The starting design is a 64-residue minibinder of four helices, modelled with helices 2 and 3 lying against D-sedoheptulose-7-phosphate isomerase from Nocardiopsaceae. Every structure and outcome here is a prediction, and none rests on a binding measurement.

Target: MNGSAPHEPGASRDIGPAATYLADLTNAIARIDVAALERFVVTVVEALTERRGIFVAGNGGSATAASHIASDWAAATNMLGGPVNVHCLSDNTARLTSLANDTSFEEVFSRQVEAMGRPGDLLVLLSVSGQSPNLVRAVKSARALDIGVLALVGYPGALANLCDTWIELGEGDYGLAEDLHIAVNHMVVRAMQGGVPQVYRPDEATPNRWAKRRDTDGKRGVS

Starting design: MSFFLEALRDPIFRALWKVPRRLFRIVKKGGTARQREILRGHERRLRKFFPSEEDFREFLRFYR

Structure prediction before any mutation:
């Protein structure tokens, strides 16, 4: 798969936009530093298990990824009982816009880290460019507070020089990097689940409510 | 218990073993079927860090 060949088999099928994207994604996956990825995953798992605070931040598509990640990691931790301390720093638009208006957009994440972070917490950053000023500023605040900093980047820019742990995913390609950031999210969830994925099985889980039939006991369409 | 101390030298084992430990405490009190399934999955993964079933069973007695 990861040979140096200039063309993949089935060239006519390989020129479609879907096939092309899948080939690019396959190549990006083949280039991942798996050992670094394992270290990233276990660092997050440890923090979740210890109920340490985790703050996730990114811009644009990475802001929506951060929101998705915070939800997933919180749910994975909740199965262990006790409090859940995973937060996306762009989820409260009132806070985000107030900080941007009253200070600067460069400070929108760092100010939240300063307000909520404690020593031993984690800051997890998602950045394709690896250069975003508001993320760089957040790293500096986190380090001053003894908060660990992890980054998923598409390019090893300024963030790579500042973070405790970072992983390059997608080689600067915004789509590949963002897709792989979400894949890492699911690796953390899978690790919390002991490698046992939750699989939807419609034949066993939920009857089709719109095809409901009345039966002899009056109970139908269990969902 | 020398195999548990040896396993703790592996940073992957060190991070992961506490998850099923916490989950076992919940399952002991009547956890869900999904939690029991996840617990078994964790124990299968942790088993790989021990050279024998007997060594692993000894570890399980330690944390349970």

On binder helix 2, I12 and A15 rest against target V42, and K18 forms a salt bridge with target E50. Binder V19, R22, L23 and I26 gather around target L80. R22 also hydrogen-bonds to the backbone of target T49, though it lies near the like-charged target R51.

Helix 3 supplies further hydrogen bonds to the target backbone: Q35 to M79, H42 to M192 and G194, and R34 to V196. Binder E37, I38 and R45 lean on target V196, M79 and G194, respectively. Substitutions always refer to the binder, and each design is made from the running best and compared with it.

## Design 1: helices 2 and 3

L16->Q, I26->H and R34->H are expected to hurt, so the starting design remains the running best. The variant cannot be placed reliably on the target. Originally, L16 grazes target V45, I26 meets target L80, and R34 bonds to the target backbone. More polar side chains may suit the two hydrophobic spots poorly, and histidine lacks arginine's reach.

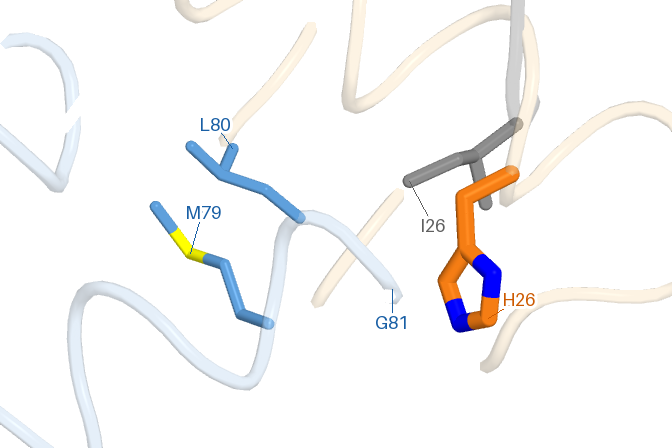
I26->H near target M79, L80 and G81, with the old side chain gray, the new one orange and target residues blue. The close-ups each come from a single predicted structure, whose polar contacts are dashed; the description keeps to bonds found in a majority of the models.

## Design 2: positions 19, 37 and 45

With V19->P, E37->N and R45->E, the modelled interface deteriorates sharply, and no trustworthy pose emerges. V19 normally sits against target T49 and L80. Proline lacks the backbone NH that a helix uses for hydrogen bonding and may distort this stretch, although the altered charges beside target G194 and V196 could also contribute.

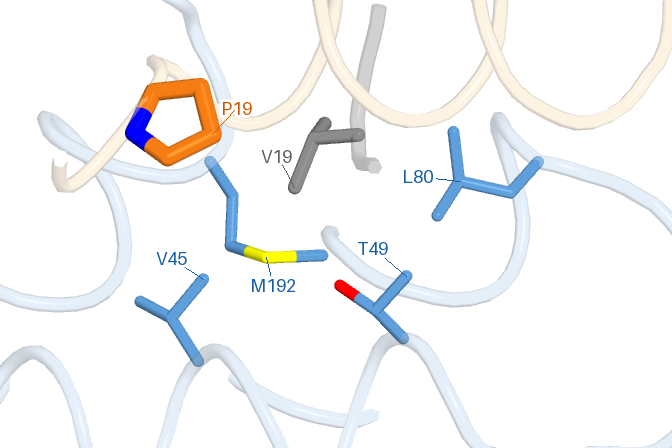
V19->P, laid onto the earlier design's pose, with target V45, T49, L80 and M192.

## Design 3: positions 5, 15 and 45

L5->E, A15->P and R45->Q are predicted to stabilize the complex, and all three enter the running best. P15 keeps alanine's contact with target V42 and also reaches E46. Nearby, binder I12 gains target E38 and R39, and binder L16 settles against V42.

Position 5 has no lasting target contact, Q45 only brushes target G194 and G195, and binder R34 loses its hydrogen bond. A closer fit of helix 2 plausibly outweighs these losses, but no single substitution can take the credit.

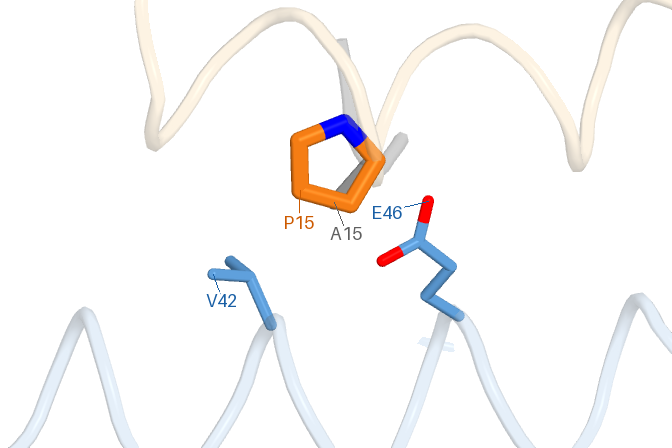
A15->P beside target V42 and E46.

## Design 4: helices 1, 2 and 4

A7->L, V19->L and F62->R give a design that is far inferior by the score, with no dependable placement. Of the original residues, only V19 steadily touches the target, at T49. The other substitutions might disturb the binder's own fold, particularly the exchange of an aromatic ring for a charge, so this says little about leucine at 19.

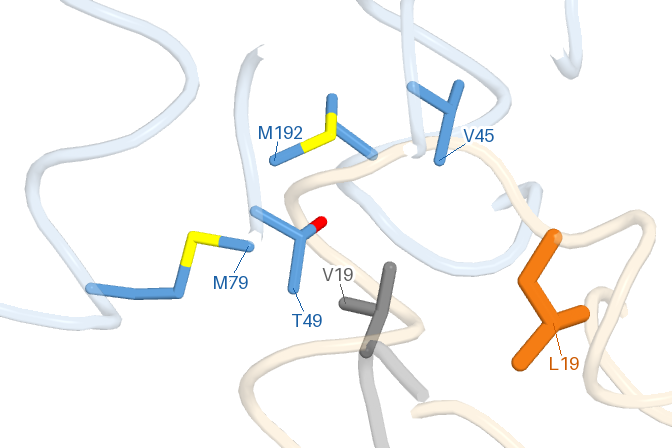
V19->L, laid onto the earlier design's pose, with target V45, T49, M79 and M192.

## Design 5: positions 14, 23 and 37

R14->G, L23->D and E37->N are predicted to destabilize the complex severely, leaving the pose uncertain. In the running best, L23 lies against target M79 and L80, where a carboxylate would be costly to bury. Glycine may also weaken helix 2, and asparagine shortens the side chain that meets target V196.

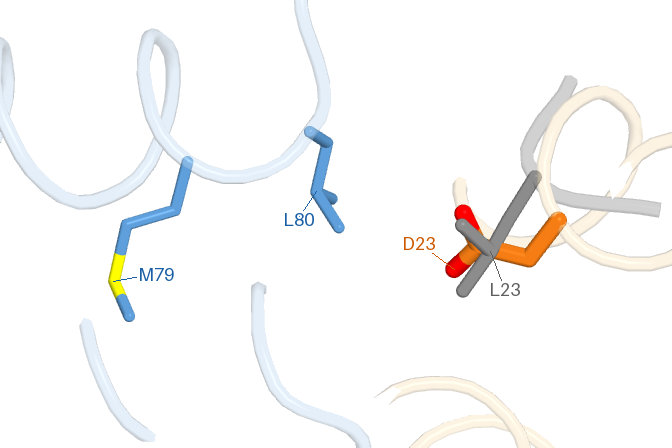
L23->D beside target M79 and L80.

## Design 6: positions 5, 15 and 33

E5->L, P15->A and A33->P are expected to hurt. A15 still touches target V42 but not E46. Binder I12 loses target E38 and R39, and binder K18 loses a salt bridge to target E46, while binder R34 regains its hydrogen bond. Positions 5 and 33 make no steady target contact. This partial reversal of design 3 supports a role for P15 without isolating it.

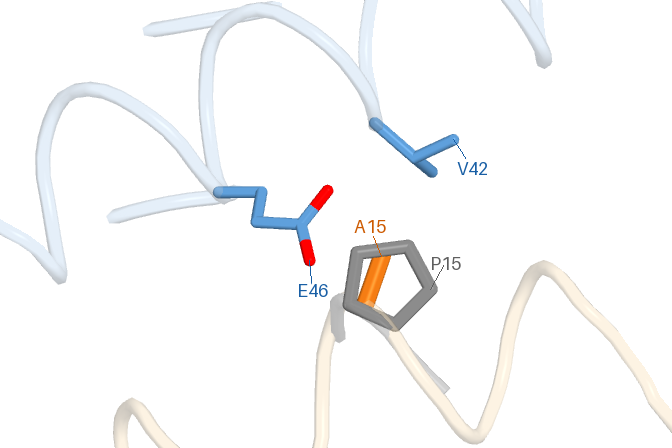
P15->A beside target V42 and E46.

## Design 7: positions 15, 34 and 42

The combination P15->A, R34->E and H42->L is far inferior by the score, and its position on the target is unresolved. Leucine cannot reproduce the side-chain hydrogen bonding of H42 to the backbone of target M192 and G194, a likely cost. The design also removes the proline beside target E46 and reverses a charge at the interface edge.

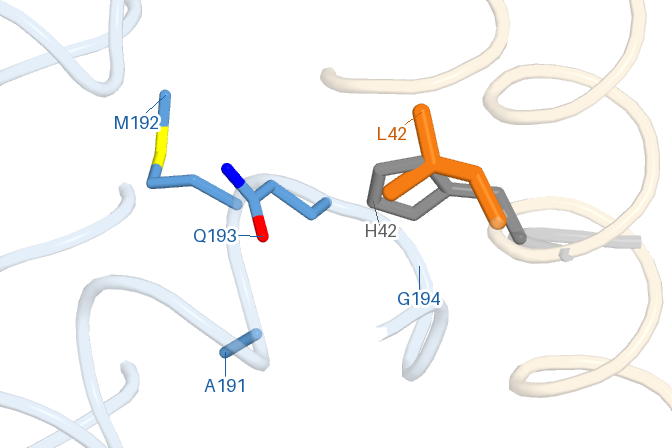
H42->L, laid onto the earlier design's pose, with target A191, M192, Q193 and G194.

## Design 8: positions 18, 19 and 37

The modelled interface deteriorates with K18->R, V19->L and E37->R. R18 preserves the salt bridges to target E46 and E50, and L19 extends beyond target T49 to L80 and M192. R37, however, only skims target V196, where glutamate made firmer contact. That loss or the added positive charge may offset leucine's reach, but the contacts do not settle it.

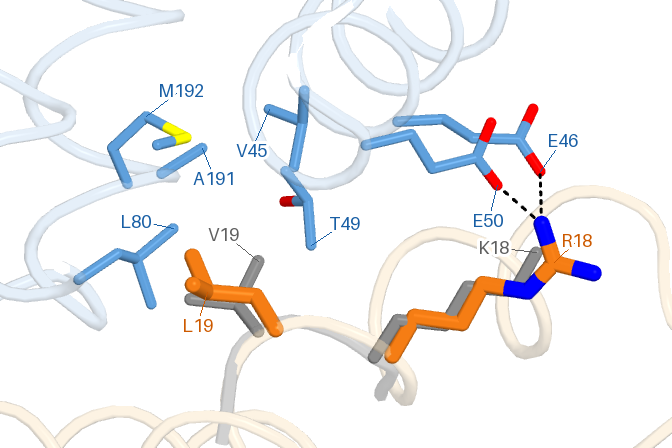
V19->L and K18->R with target V45, E46, T49, E50, L80, A191 and M192.

## Design 9: the start of helix 2 and position 19

P11->L, I12->Y and V19->Q are expected to hurt badly, and no reliable pose is found. Tyrosine may fit poorly where I12 nestles against target E38, R39 and V42. Glutamine brings a polar amide to the hydrophobic position beside target T49, and losing P11 could loosen the preceding loop.

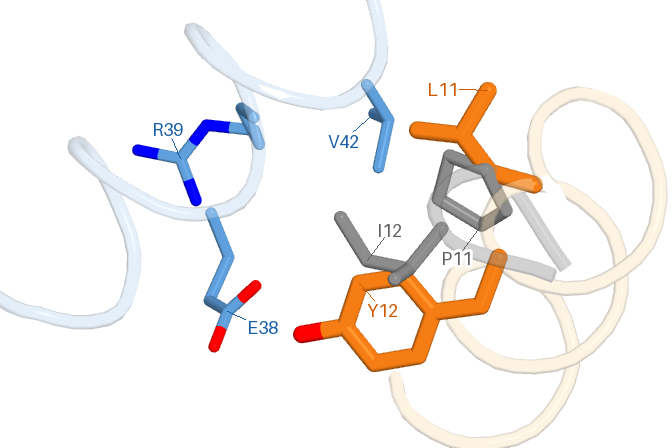
I12->Y and P11->L, laid onto the earlier design's pose, with target E38, R39 and V42.

## Design 10: positions 26, 37 and 42

A large destabilization of the complex is predicted for I26->K, E37->L and H42->L, and the binding mode becomes unclear. Lysine puts a charge where isoleucine meets target L80, while L42 again lacks histidine's hydrogen-bonding groups. Either mismatch could mask whatever leucine does beside target V196.

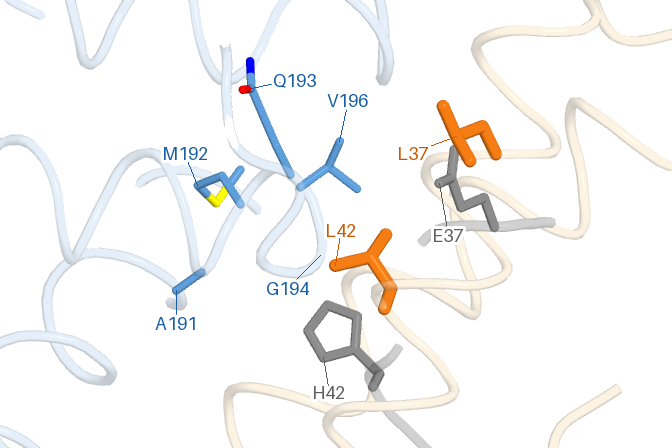
H42->L and E37->L with target A191, M192, Q193, G194 and V196.

## Design 11: positions 23, 34 and 38

After L23->A, R34->H and I38->L, the modelled interface deteriorates greatly and cannot be positioned with confidence. Binder L23 and I38 both contact target M79, whereas R34 is peripheral. Shortening one side chain and moving the branch point of the other may spoil their shared fit around the methionine.

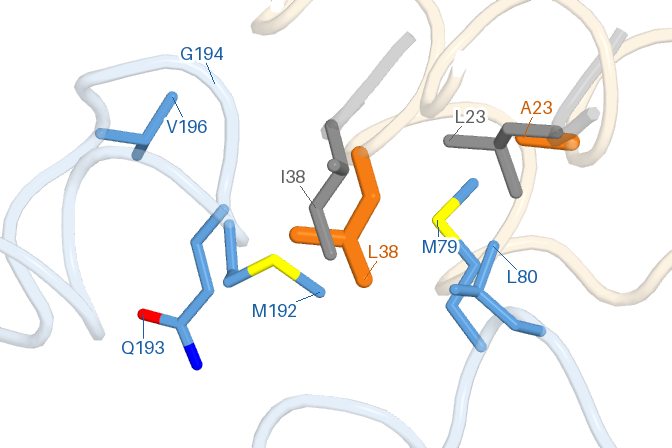
I38->L and L23->A with target M79, L80, M192, Q193, G194 and V196.

## Design 12: positions 15, 35 and 37

P15->L, Q35->F and E37->W produce a far inferior design by the score, without a credible pose. Phenylalanine cannot make the hydrogen bond from Q35 to the backbone of target M79. All three replacements are also bulkier, so crowding near target V42, M79 or V196 is possible.

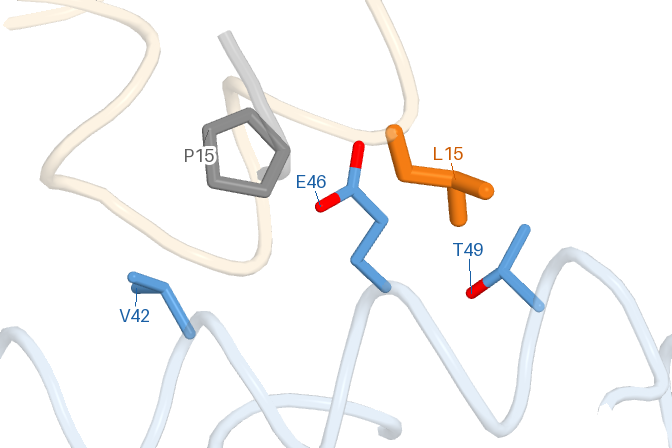
P15->L, laid onto the earlier design's pose, with target V42, E46 and T49.

## Design 13: positions 19, 20 and 55

V19->L, P20->Y and D55->E are expected to help, and all three join the running best. Where valine touched target T49, leucine also reaches V45, L80 and M192, linking hydrophobic residues from separate target helices. Binder Q45 gains contact with target G194, and binder H42 loses some with M192 but keeps its hydrogen bonds.

Neither Y20 nor E55 steadily touches the target, though removing a mid-helix proline may help helix 2 present L19. Leucine also appeared in designs 4 and 8, so any benefit seems to depend on the accompanying substitutions.

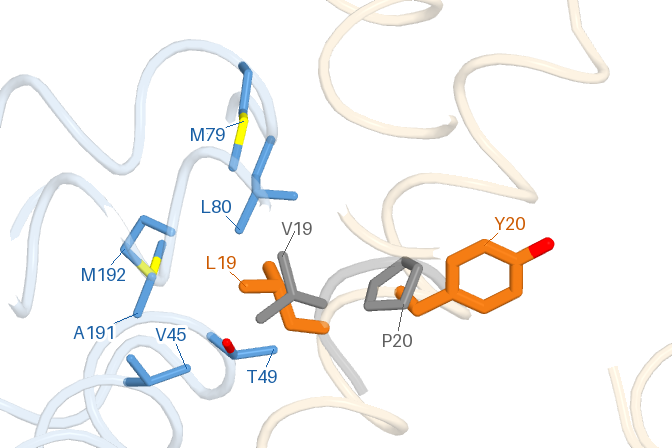
V19->L and P20->Y with target V45, T49, M79, L80, A191 and M192.

## Design 14: positions 17, 19 and 42

W17->Y, L19->V and H42->F are predicted to destabilize the complex. V19 retains target T49 and L80 but falls short of V45 and M192. F42 lies along target M192, Q193 and G194 without histidine's hydrogen bonds, and binder L23 loses target M79. Position 17 makes no steady contact, so the other two substitutions are the likelier causes.

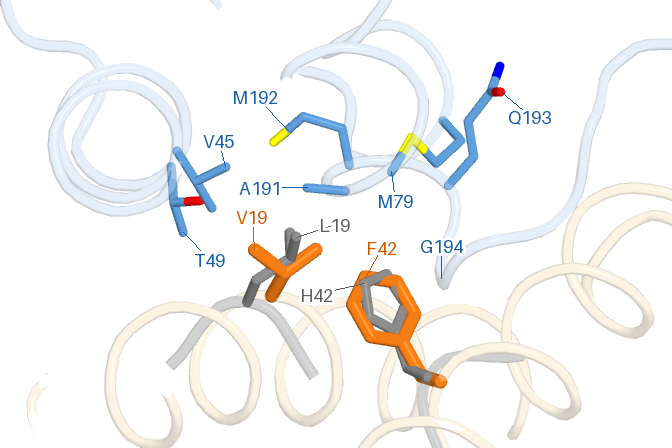
L19->V and H42->F with target V45, T49, M79, A191, M192, Q193 and G194.

## Design 15: positions 15, 18 and 34

By the score, the design with P15->I, K18->M and R34->H is inferior. I15 adds contact with target V45, but binder L19 loses that same residue. M18 stays against target E46 and E50 yet cannot form salt bridges, and H34 drops arginine's light contacts. Replacing charge pairing with nonpolar contact appears to be a poor exchange here.

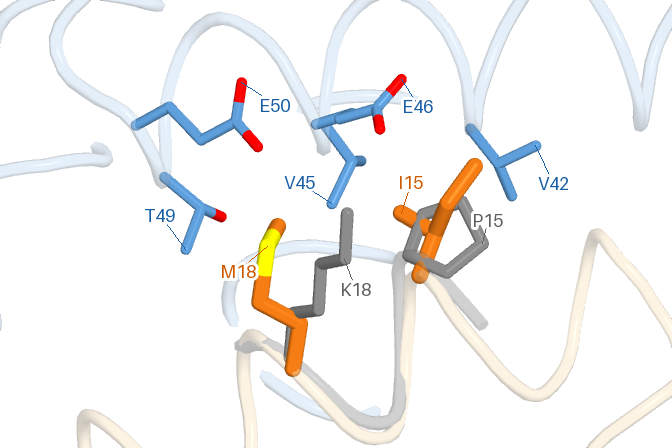
P15->I and K18->M with target V42, V45, E46, T49 and E50.

## Design 16: positions 19, 34 and 42

L19->V, R34->E and H42->F are expected to hurt. As in design 14, valine misses target V45 and M192, phenylalanine forfeits the hydrogen bonds, and binder L23 leaves target M79. E34 has no lasting contact. The repeated result points to the shared pair of substitutions, without separating their effects.

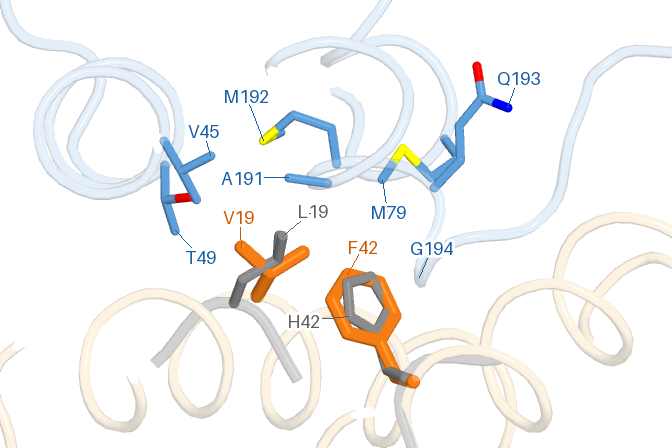
L19->V and H42->F shown with target V45, T49, M79, A191, M192, Q193 and G194.

## Design 17: positions 11, 12 and 41

With P11->R, I12->F and G41->N, the modelled interface deteriorates. R11 brings a positive charge against target R39, and F12 keeps target E38 and R39 but loses V42. N41 adds a hydrogen bond to the backbone of target Q193 and touches V196, which binder E37 now loses. Repulsion and lost hydrophobic contact probably outweigh the new bond.

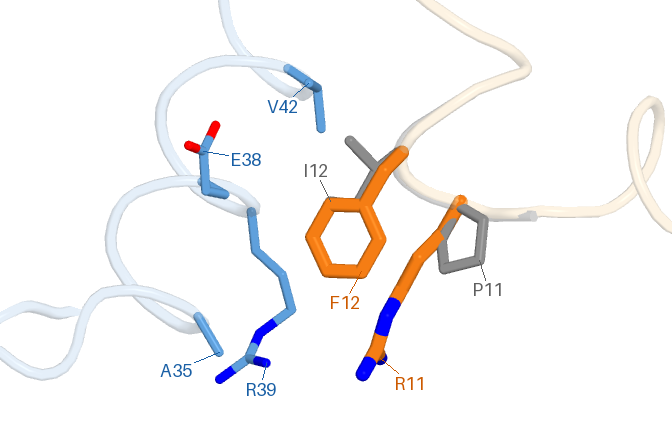
I12->F and P11->R with target A35, E38, R39 and V42.

## What the target wants

Design 13 is the overall best, carrying L5->E, A15->P, V19->L, P20->Y, R45->Q and D55->E. It is far superior to the start by the score, and its interface is predicted with confidence.

Final design: MSFFEEALRDPIFRPLWKLYRRLFRIVKKGGTARQREILRGHERQLRKFFPSEEEFREFLRFYR

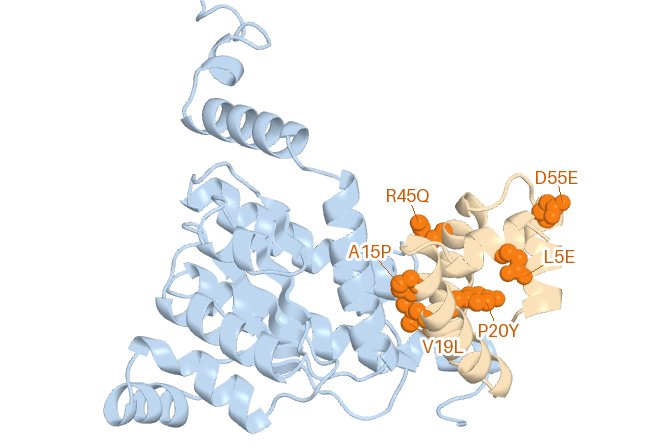
The whole final complex, with the target pale blue, the binder pale orange and side chains that differ from the start as orange spheres.

Because substitutions came in groups, each positional preference is an inference. The predictions favor a hydrophobic face on binder helix 2: I12, P15 and L16 around target V42, L19 spanning target V45, T49, L80 and M192, and L23 and I26 against target M79 and L80. Binder I38 completes the contact around M79 from helix 3.

Around this face, they favor a positive side chain at binder position 18 for target E46 and E50. They also favor hydrogen-bonding partners for the target backbone: binder R22 for T49, Q35 for M79, and H42 for M192 and G194. Binder E37 is worth keeping beside target V196.

The predictions argue against polar or charged residues at binder positions 19, 23 and 26, proline at 19, aromatic rings at 12, positive charge beside target R39, and nonpolar replacements at 18, 35 or 42.